Scientist: The target is the carbon starvation induced regulator from Burkholderiales: MANDTSSSAASLTTLAFRRLRADIISGDLRPGERLRIQVLVERYGIGATAIRESLSRLSSDGLVEFQEQRGFCVAPVSREELLDLTKTRIALEGMALRLAMENGSLEWESKVVSNFHRLSKTPLPTSPELFAEWFGAHSVFHESLLEGCESPTLLHLCRLLREKLARYHNLSVRNTTIENRDAMTEHKKLMEAVVARDAEMGQRLVAEHFSKSAQLVLVEFDKAFPSKAGKPGTRAEVAG

The starting design is a 73-residue minibinder: MDDRFKNFSPDVIEFLLELEEAIDNTDDDEEYVLLKVAFRLMLNLGPDSGDDDDDPDVPDILAAIVSYFHYFF

Predicted structure:
């Protein structure tokens, strides 16, 4: 009883913050959308003080902006930001991978190989309940690649950039046939570069991977925000 | 019937309802985001396929979602 009351209130506030953040990253709360406190109170079922604190935290991450006359809004998107985030991600993840290969232990290397093996044996999901296993294998592999850098600060920054770029990917998904990509070959090459401690190859593979991903997202971004396509410095906002 | 689902086959409707349940029950932020995107993608793929069964089957939809999320990594 007593633990339920206190623990439930803290858990609800934490979950609401996480859901609000996730709704921005998923694109369900659209770029430029005005974030009215009373609407969010109703949506997430927590009080206005907790919502305001959540919005301040999200503003620090660049997912929310405060505008003097309008209050909080979901951070806008732009072609310029997408390209800047991609360039920065390539630089930081390339640095993390180089440090991992220079400093990483045999135990770290063995973890990367083990995670690749598990990924290679994880079938494409055939149902929603198998989807989490498939996604988990990919996430664990990619996270383990950078862990050998032994820099919590660098890993945190890499994760933040990944999440901000994920928003661009998520906003760009369409009812179109998505071109297949030989992901397993790409993952295998990364693992082999780690085992060989070939930092130059690893950095090249990271740069090629993210550059290709960004170009594919850019094509879909231009379809989703056609009034903003090709105009440097113009930020996209959700109409309506 | 939920208006969002009115033109889907029973199998796709069942899958969409399973996704909503998974979204509601997950406590993993990355899974939540992916399930939300998967749900939106399914709604946007629509009930009509090119094969004269009124919608794409569930495995084809899952393959499309997996192909999309390759770019995420």
């Amino acid at each position: 009883m007593a633990n339920d009351t206190s623990s439930s209130a803290a858990s609800l506030t934490t979950l609401a913050f996480r859901r609000l953040r996730a709704d921005i990253i998923s694109g369900d709360l659209r770029p430029g959308e005005r974030l009215r406190i009373q609407v969010l109170v109703e949506r997430y079922g927590i009080g206005a003080t907790a919502i305001r604190e959540s919005l301040s935290r999200l503003s620090s991450d660049g997912l929310v902006e405060f505008q003097e006359q309008r209050g909080f809004c979901v951070a806008p998107v732009s072609r310029e930001e997408l390209l800047d985030l991609t360039k920065t991600r390539i630089a930081l993840e390339g640095m993390a991978l180089r440090l991992a290969m220079e400093n990483g232990s045999l135990e770290w290397e063995s973890k990367v190989v083990s995670n690749f093996h598990r990924l290679s044996k994880t079938p494409l999901p055939t149902s929603p309940e198998l989807f989490a296993e498939w996604f988990g294998a990919h996430s664990v592999f990619h996270e383990s690649l950078l862990e050998g850098c032994e820099s919590p600060t660098l890993l945190h920054l890499c994760r933040l950039l990944r999440e901000k770029l994920a928003r661009y990917h998520n906003l760009s998904v369409r009812n179109t046939t998505i071109e297949n990509r030989d992901a397993m070959t790409e993952h295998k090459k990364l693992m082999e570069a780690v085992v060989a401690r070939d930092a130059e190859m690893g950095q090249r593979l990271v740069a090629e991977h993210f550059s290709k991903s960004a170009q594919l997202v850019l094509v879909e971004f231009d379809k989703a925000f056609p009034s903003k396509a090709g105009k440097p410095g113009t930020r996209a906002e959700v109409a309506g | 019937m939920d208006d969002r689902f009115k033109n889907f086959s029973p199998d796709v409707i069942e899958f969409l309802l399973e996704l909503e349940e998974a979204i509601d029950n997950t406590d993993d932020d990355e899974e939540y985001v992916l399930l939300k995107v998967a749900f939106r993608l399914m709604l946007n793929l629509g009930p009509d396929s090119g094969d004269d069964d009124d919608d794409p089957d569930v495995p084809d939809i899952l393959a499309a979602i997996v192909s999309y999320f390759h770019y995420f990594f």

How does it sit?

Colleague: Its second helix runs from the target's Arg18 to Asp28 stretch across target Phe131 and Phe135. The third helix and tail set aromatic side chains against target Trp134, His138 and His169, while the first helix rests on target Pro128. All structures and effects here come from computational assessment of the interface, with nothing measured experimentally.

Scientist: What does Leu34Ala + Leu41Met do to the binder?

Colleague: It gives a predicted gain and becomes the reference, the design that further mutants build on. Ala34 still touches target Phe131 and Phe135, and Met41 keeps target Val173. Binder Ala38 now reaches Phe131 too, so the smaller residue may let the helix settle closer, though either mutation could be responsible.

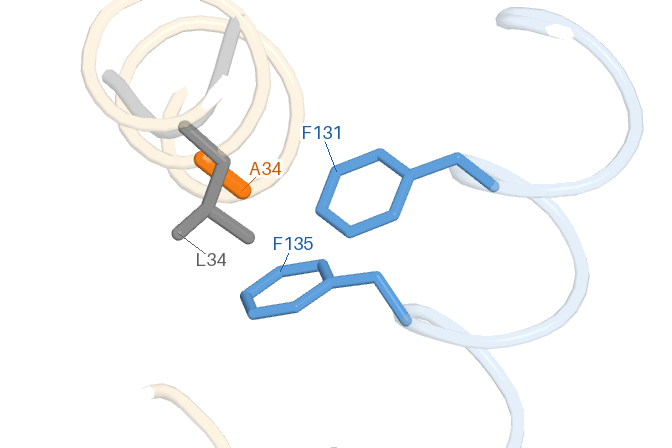
Leu34Ala beside target Phe131 and Phe135, with the old side chain gray, the new one orange and target residues blue. These views use one predicted model apiece and draw its polar contacts as dashes; the text counts only contacts that most of the models share.

Scientist: And Leu19Met + Leu62Lys?

Colleague: A predicted loss. Lys62 adds a hydrogen bond to the backbone of target Thr126, but Met19 nearly lets go of target Pro128. Binder Tyr68 also loses its hydrogen bonds to the target backbone at His169 and Asn170.

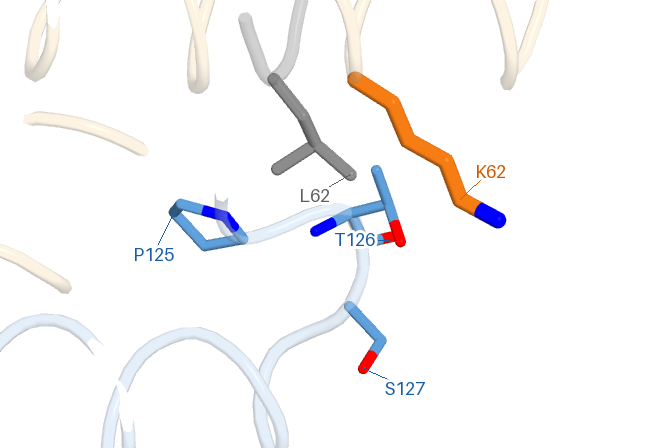
Leu62Lys beside target Pro125, Thr126 and Ser127.

Scientist: What about Phe8Leu + Asn44Tyr + Ser67Gln + Tyr71Ile?

Colleague: That is a predicted gain, and all four enter the reference. Gln67 hydrogen-bonds to the backbone of target Glu179 and Arg181, probably beyond serine's reach. Ile71 adds a backbone hydrogen bond to target His209, Tyr44 trades a hydrogen bond for packing on target Val173, and position 8 makes no lasting contact. The credit is inseparable.

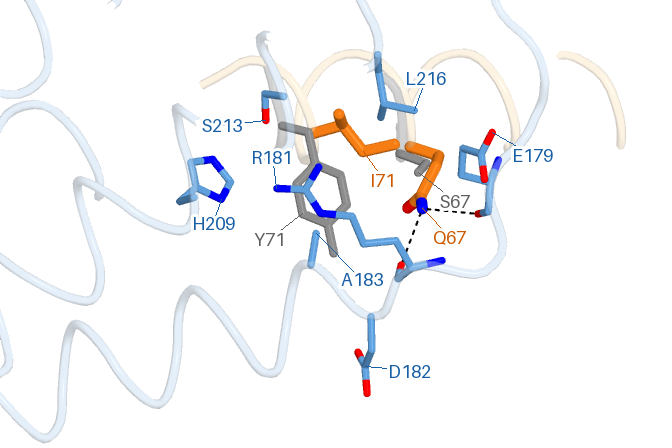
Tyr71Ile and Ser67Gln near target Glu179, Arg181, His209 and Ser213.

Scientist: How does Ala22Lys + Ala34Asp fare?

Colleague: The prediction is a loss, despite a salt bridge from Lys22 to target Glu129. Asp34 and binder Leu35 both lose target Phe131. A carboxylate is costly to strip of water, so it probably suits this aromatic patch poorly.

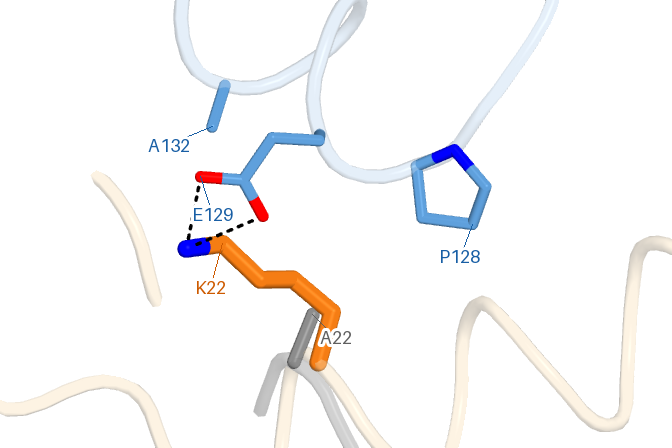
Ala22Lys beside target Pro128 and Glu129.

Scientist: And Asp27Gln + His70Met?

Colleague: Essentially no predicted change, so the reference stays. Gln27 gives up the salt bridge to target Arg18 but keeps the backbone hydrogen bond. Met70 packs against target His187 instead of hydrogen-bonding to it, suggesting that filling this pocket may suffice.

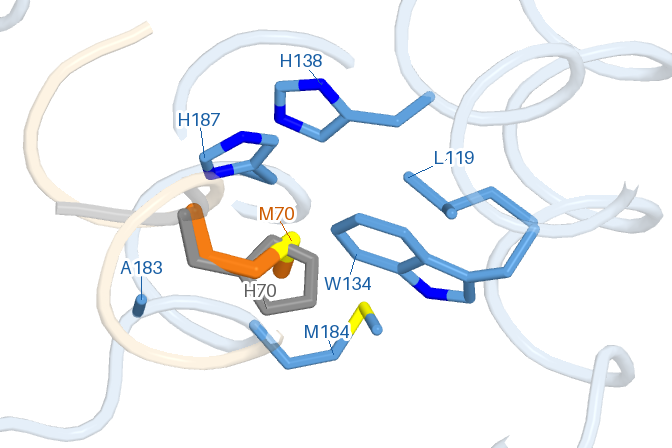
His70Met among target Trp134, His138, Met184 and His187.

Scientist: What comes of Leu19Val + Asp27Glu + Asp28Trp + Phe72Met?

Colleague: A loss is predicted. Met72 drops the ring's packing on target Ser213, Leu216 and Val217, and Glu27 loses the backbone hydrogen bond to target Arg18. Val19 keeps target Pro128, and Trp28 gains packing on target Arg18 and Arg19. No single cause stands out.

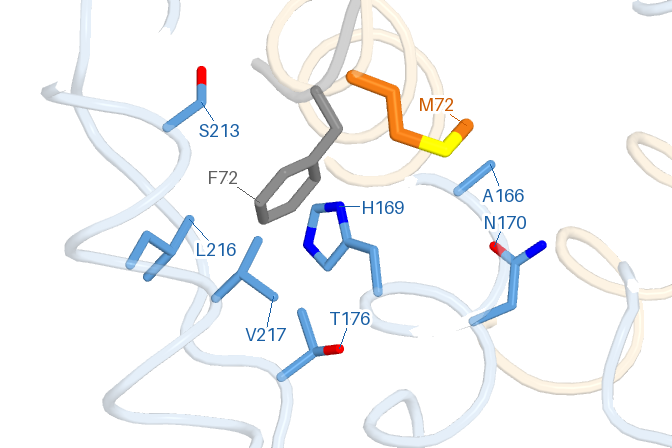
Phe72Met near target His169, Ser213, Leu216 and Val217.

Scientist: How about Leu19Met + Phe69Met?

Colleague: This mutant shows a predicted loss. Both methionines keep their packing partners, but backbone hydrogen bonds vanish between binder position 69 and target His138, and between binder Ile71 and target His209. A rigid ring may fit the aromatic pocket better, though Leu19Met could also be to blame.

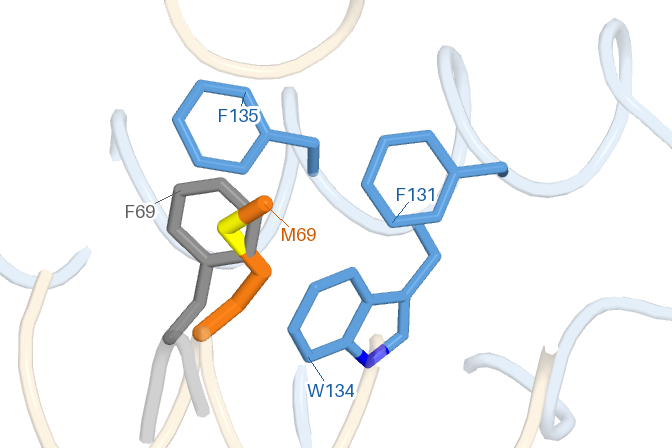
Phe69Met against target Phe131, Trp134 and Phe135.

Scientist: And Asp29Gln + Phe72Val?

Colleague: It comes out level and is not kept. Gln29 loses the salt bridge to target Arg18. Val72 shifts contacts just as methionine did, leaving target Leu216 and Val217, so that ring appears dispensable.

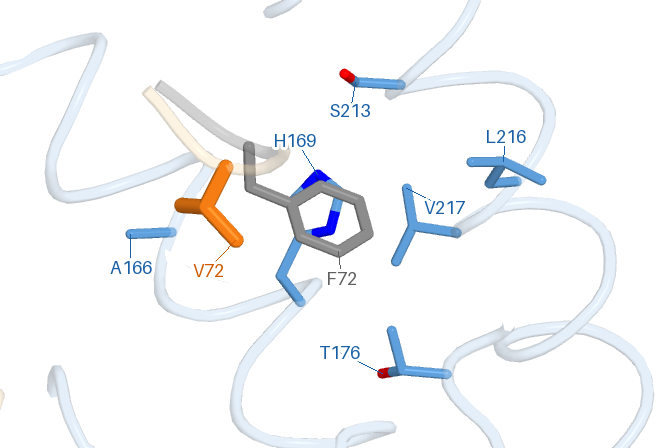
Phe72Val near target Ala166, His169, Leu216 and Val217.

Scientist: What does Leu62Met + Phe73Tyr do?

Colleague: A predicted gain makes it the new reference. Where leucine touched target Thr126, Met62 lies against target Leu124, Pro125 and Phe131, a plausible home for a flexible nonpolar chain. Tyr73 keeps the old ring's packing and adds a backbone hydrogen bond to target Arg89. Either could contribute.

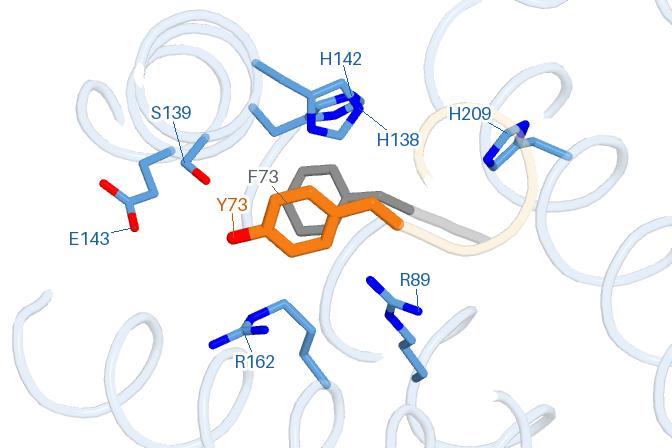
Phe73Tyr among target Arg89, His138, His142 and Arg162.

Scientist: What about Phe15Tyr + Ile65Val?

Colleague: The pair brings a predicted loss. Tyr15 adds hydrogen bonds to the backbone of target Pro125 and Ser127, but the shorter Val65 only grazes target Phe131. Binder Asp27 also loses its salt bridge to target Arg18.

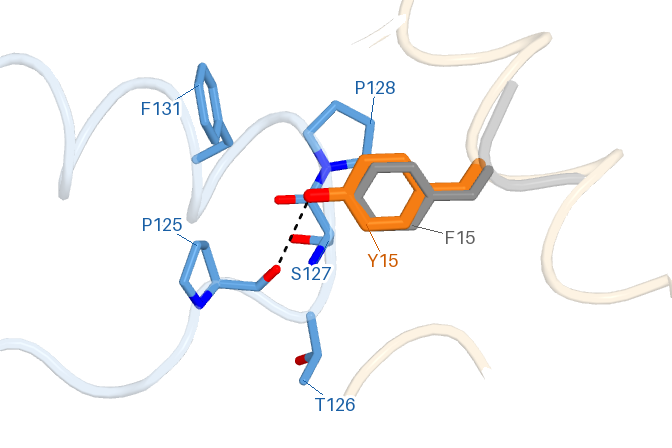
Phe15Tyr beside target Pro125, Ser127 and Pro128.

Scientist: And Tyr32Leu + Lys36Gln?

Colleague: The prediction hardly moves, and the reference stands. Leu32 retains only target Ala22. Gln36 replaces salt bridges to target Asp23 and Asp28 with hydrogen bonds to target Asp23 and Ser26, which may compensate.

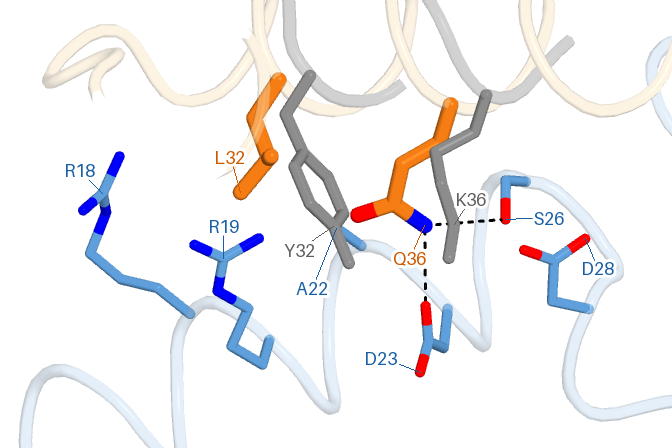
Lys36Gln and Tyr32Leu near target Ala22, Asp23, Ser26 and Asp28.

Scientist: How does Ile65Val + Tyr73Asn compare?

Colleague: It is a predicted tie, so neither carries forward. Asn73 loses target Arg89 and Arg162 but still packs against target His138 and His142, adding a backbone hydrogen bond to the latter. Here Val65 holds on to target Phe131, which hints that Tyr15 had a part in the previous loss.

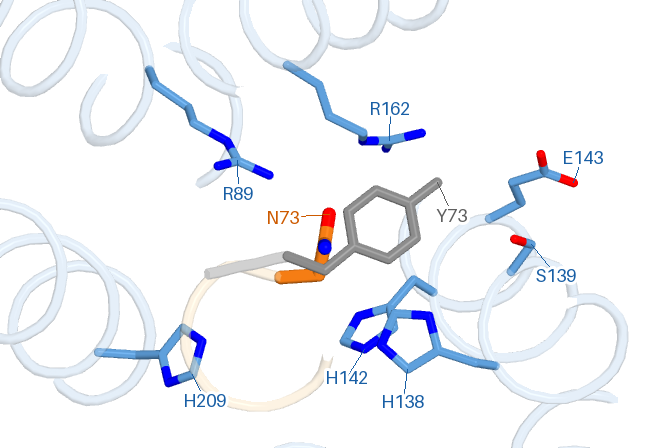
Tyr73Asn among target Arg89, His138, His142 and Arg162.

Scientist: What happens with Phe15Arg + Val66Ile?

Colleague: A large predicted loss. Phe15 lay along the target's Thr126, Ser127 and Pro128, a stretch that arginine scarcely brushes. Ile66 adds target Phe131, but binder Met62 loses target Leu124. Lost ring packing is a likely cause, with crowding by isoleucine also possible.

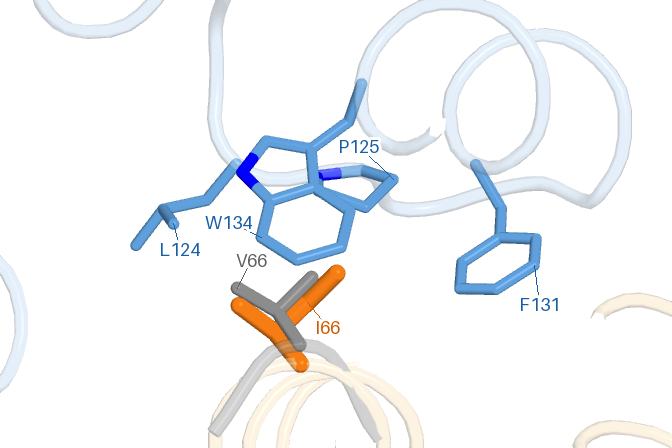
Val66Ile against target Leu124, Pro125, Phe131 and Trp134.

Scientist: And Glu31Leu + Tyr68Phe?

Colleague: No clear change is predicted, leaving the reference in place. Without the hydroxyl, Phe68 loses the hydrogen bonds to target His169 and Asn170. Leu31 gains nonpolar contact with target Phe135, so the effects may cancel, or both may be small.

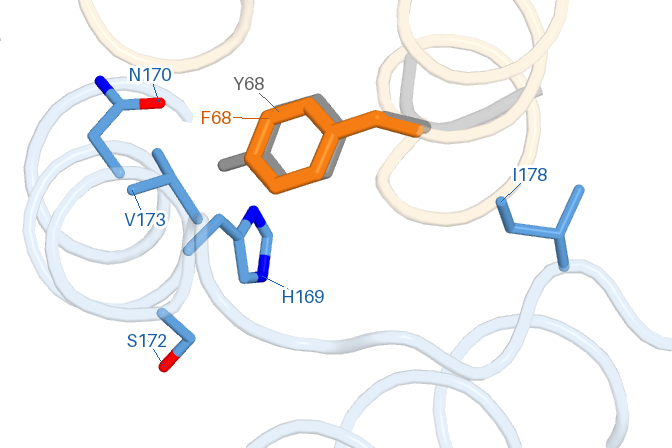
Tyr68Phe beside target His169, Asn170 and Val173.

Scientist: What about Phe15Asp + Glu18Ala + Ile23Val + Glu31Asp?

Colleague: The predicted loss is large. Asp15 keeps target Pro128 but loses Thr126 and Ser127, and Asp31 leaves target Ala132. Contacts at binder positions 18 and 23 are unchanged. Replacing the Phe15 ring with a charge is again the suspect, though it is not isolated.

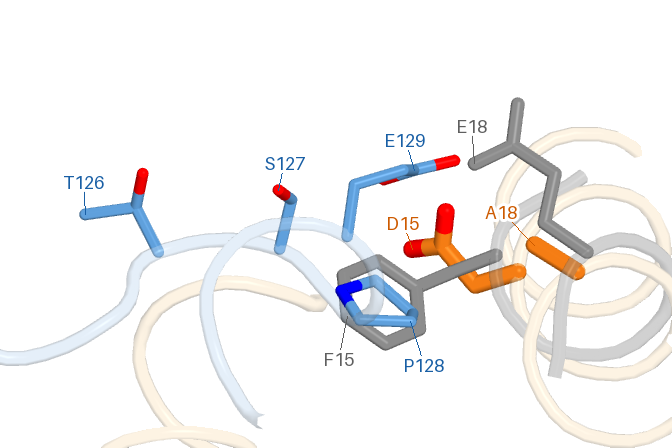
Phe15Asp and Glu18Ala near target Thr126, Ser127, Pro128 and Glu129.

Scientist: Which design is best overall?

Colleague: The one carrying Phe8Leu + Leu34Ala + Leu41Met + Asn44Tyr + Leu62Met + Ser67Gln + Tyr71Ile + Phe73Tyr. It is a large predicted gain over the start, with a confidently modelled interface: MDDRFKNLSPDVIEFLLELEEAIDNTDDDEEYVALKVAFRMMLYLGPDSGDDDDDPDVPDIMAAIVQYFHIFY

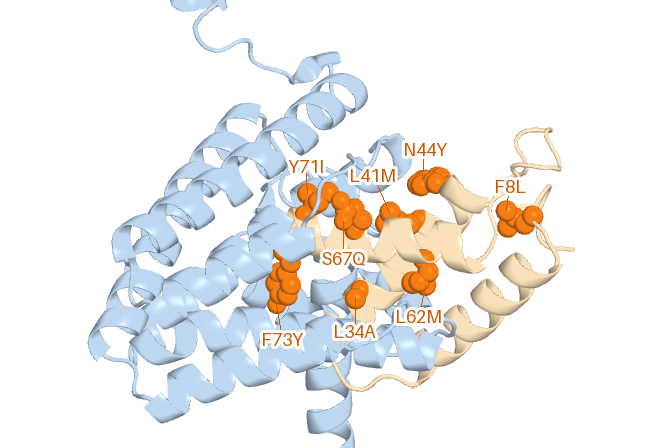
The final complex, with the target pale blue, the binder pale orange and side chains that differ from the start as orange spheres.

Scientist: So what does this target want from a binder?

Colleague: The predictions favor nonpolar cover for the target surface from Leu124 to Phe135. On the binder, that means phenylalanine at 15 and 69, leucine at 19, a small alanine at 34 and methionine at 62. They also favor hydrogen bonds near the binder's end, from a long polar side chain at 67 and from the backbone at 71 and 73. Because the mutations come in groups, these assignments are inferences.

Binder positions 70, 72 and 73 can accept quite different side chains, and individual salt bridges to target Arg18, Asp23 and Asp28 seem replaceable. The predictions disfavor charge at binder positions 34 and 62 and above all at 15, and they suggest avoiding a new polar contact when it comes at the cost of packing on target Pro128 or Phe131.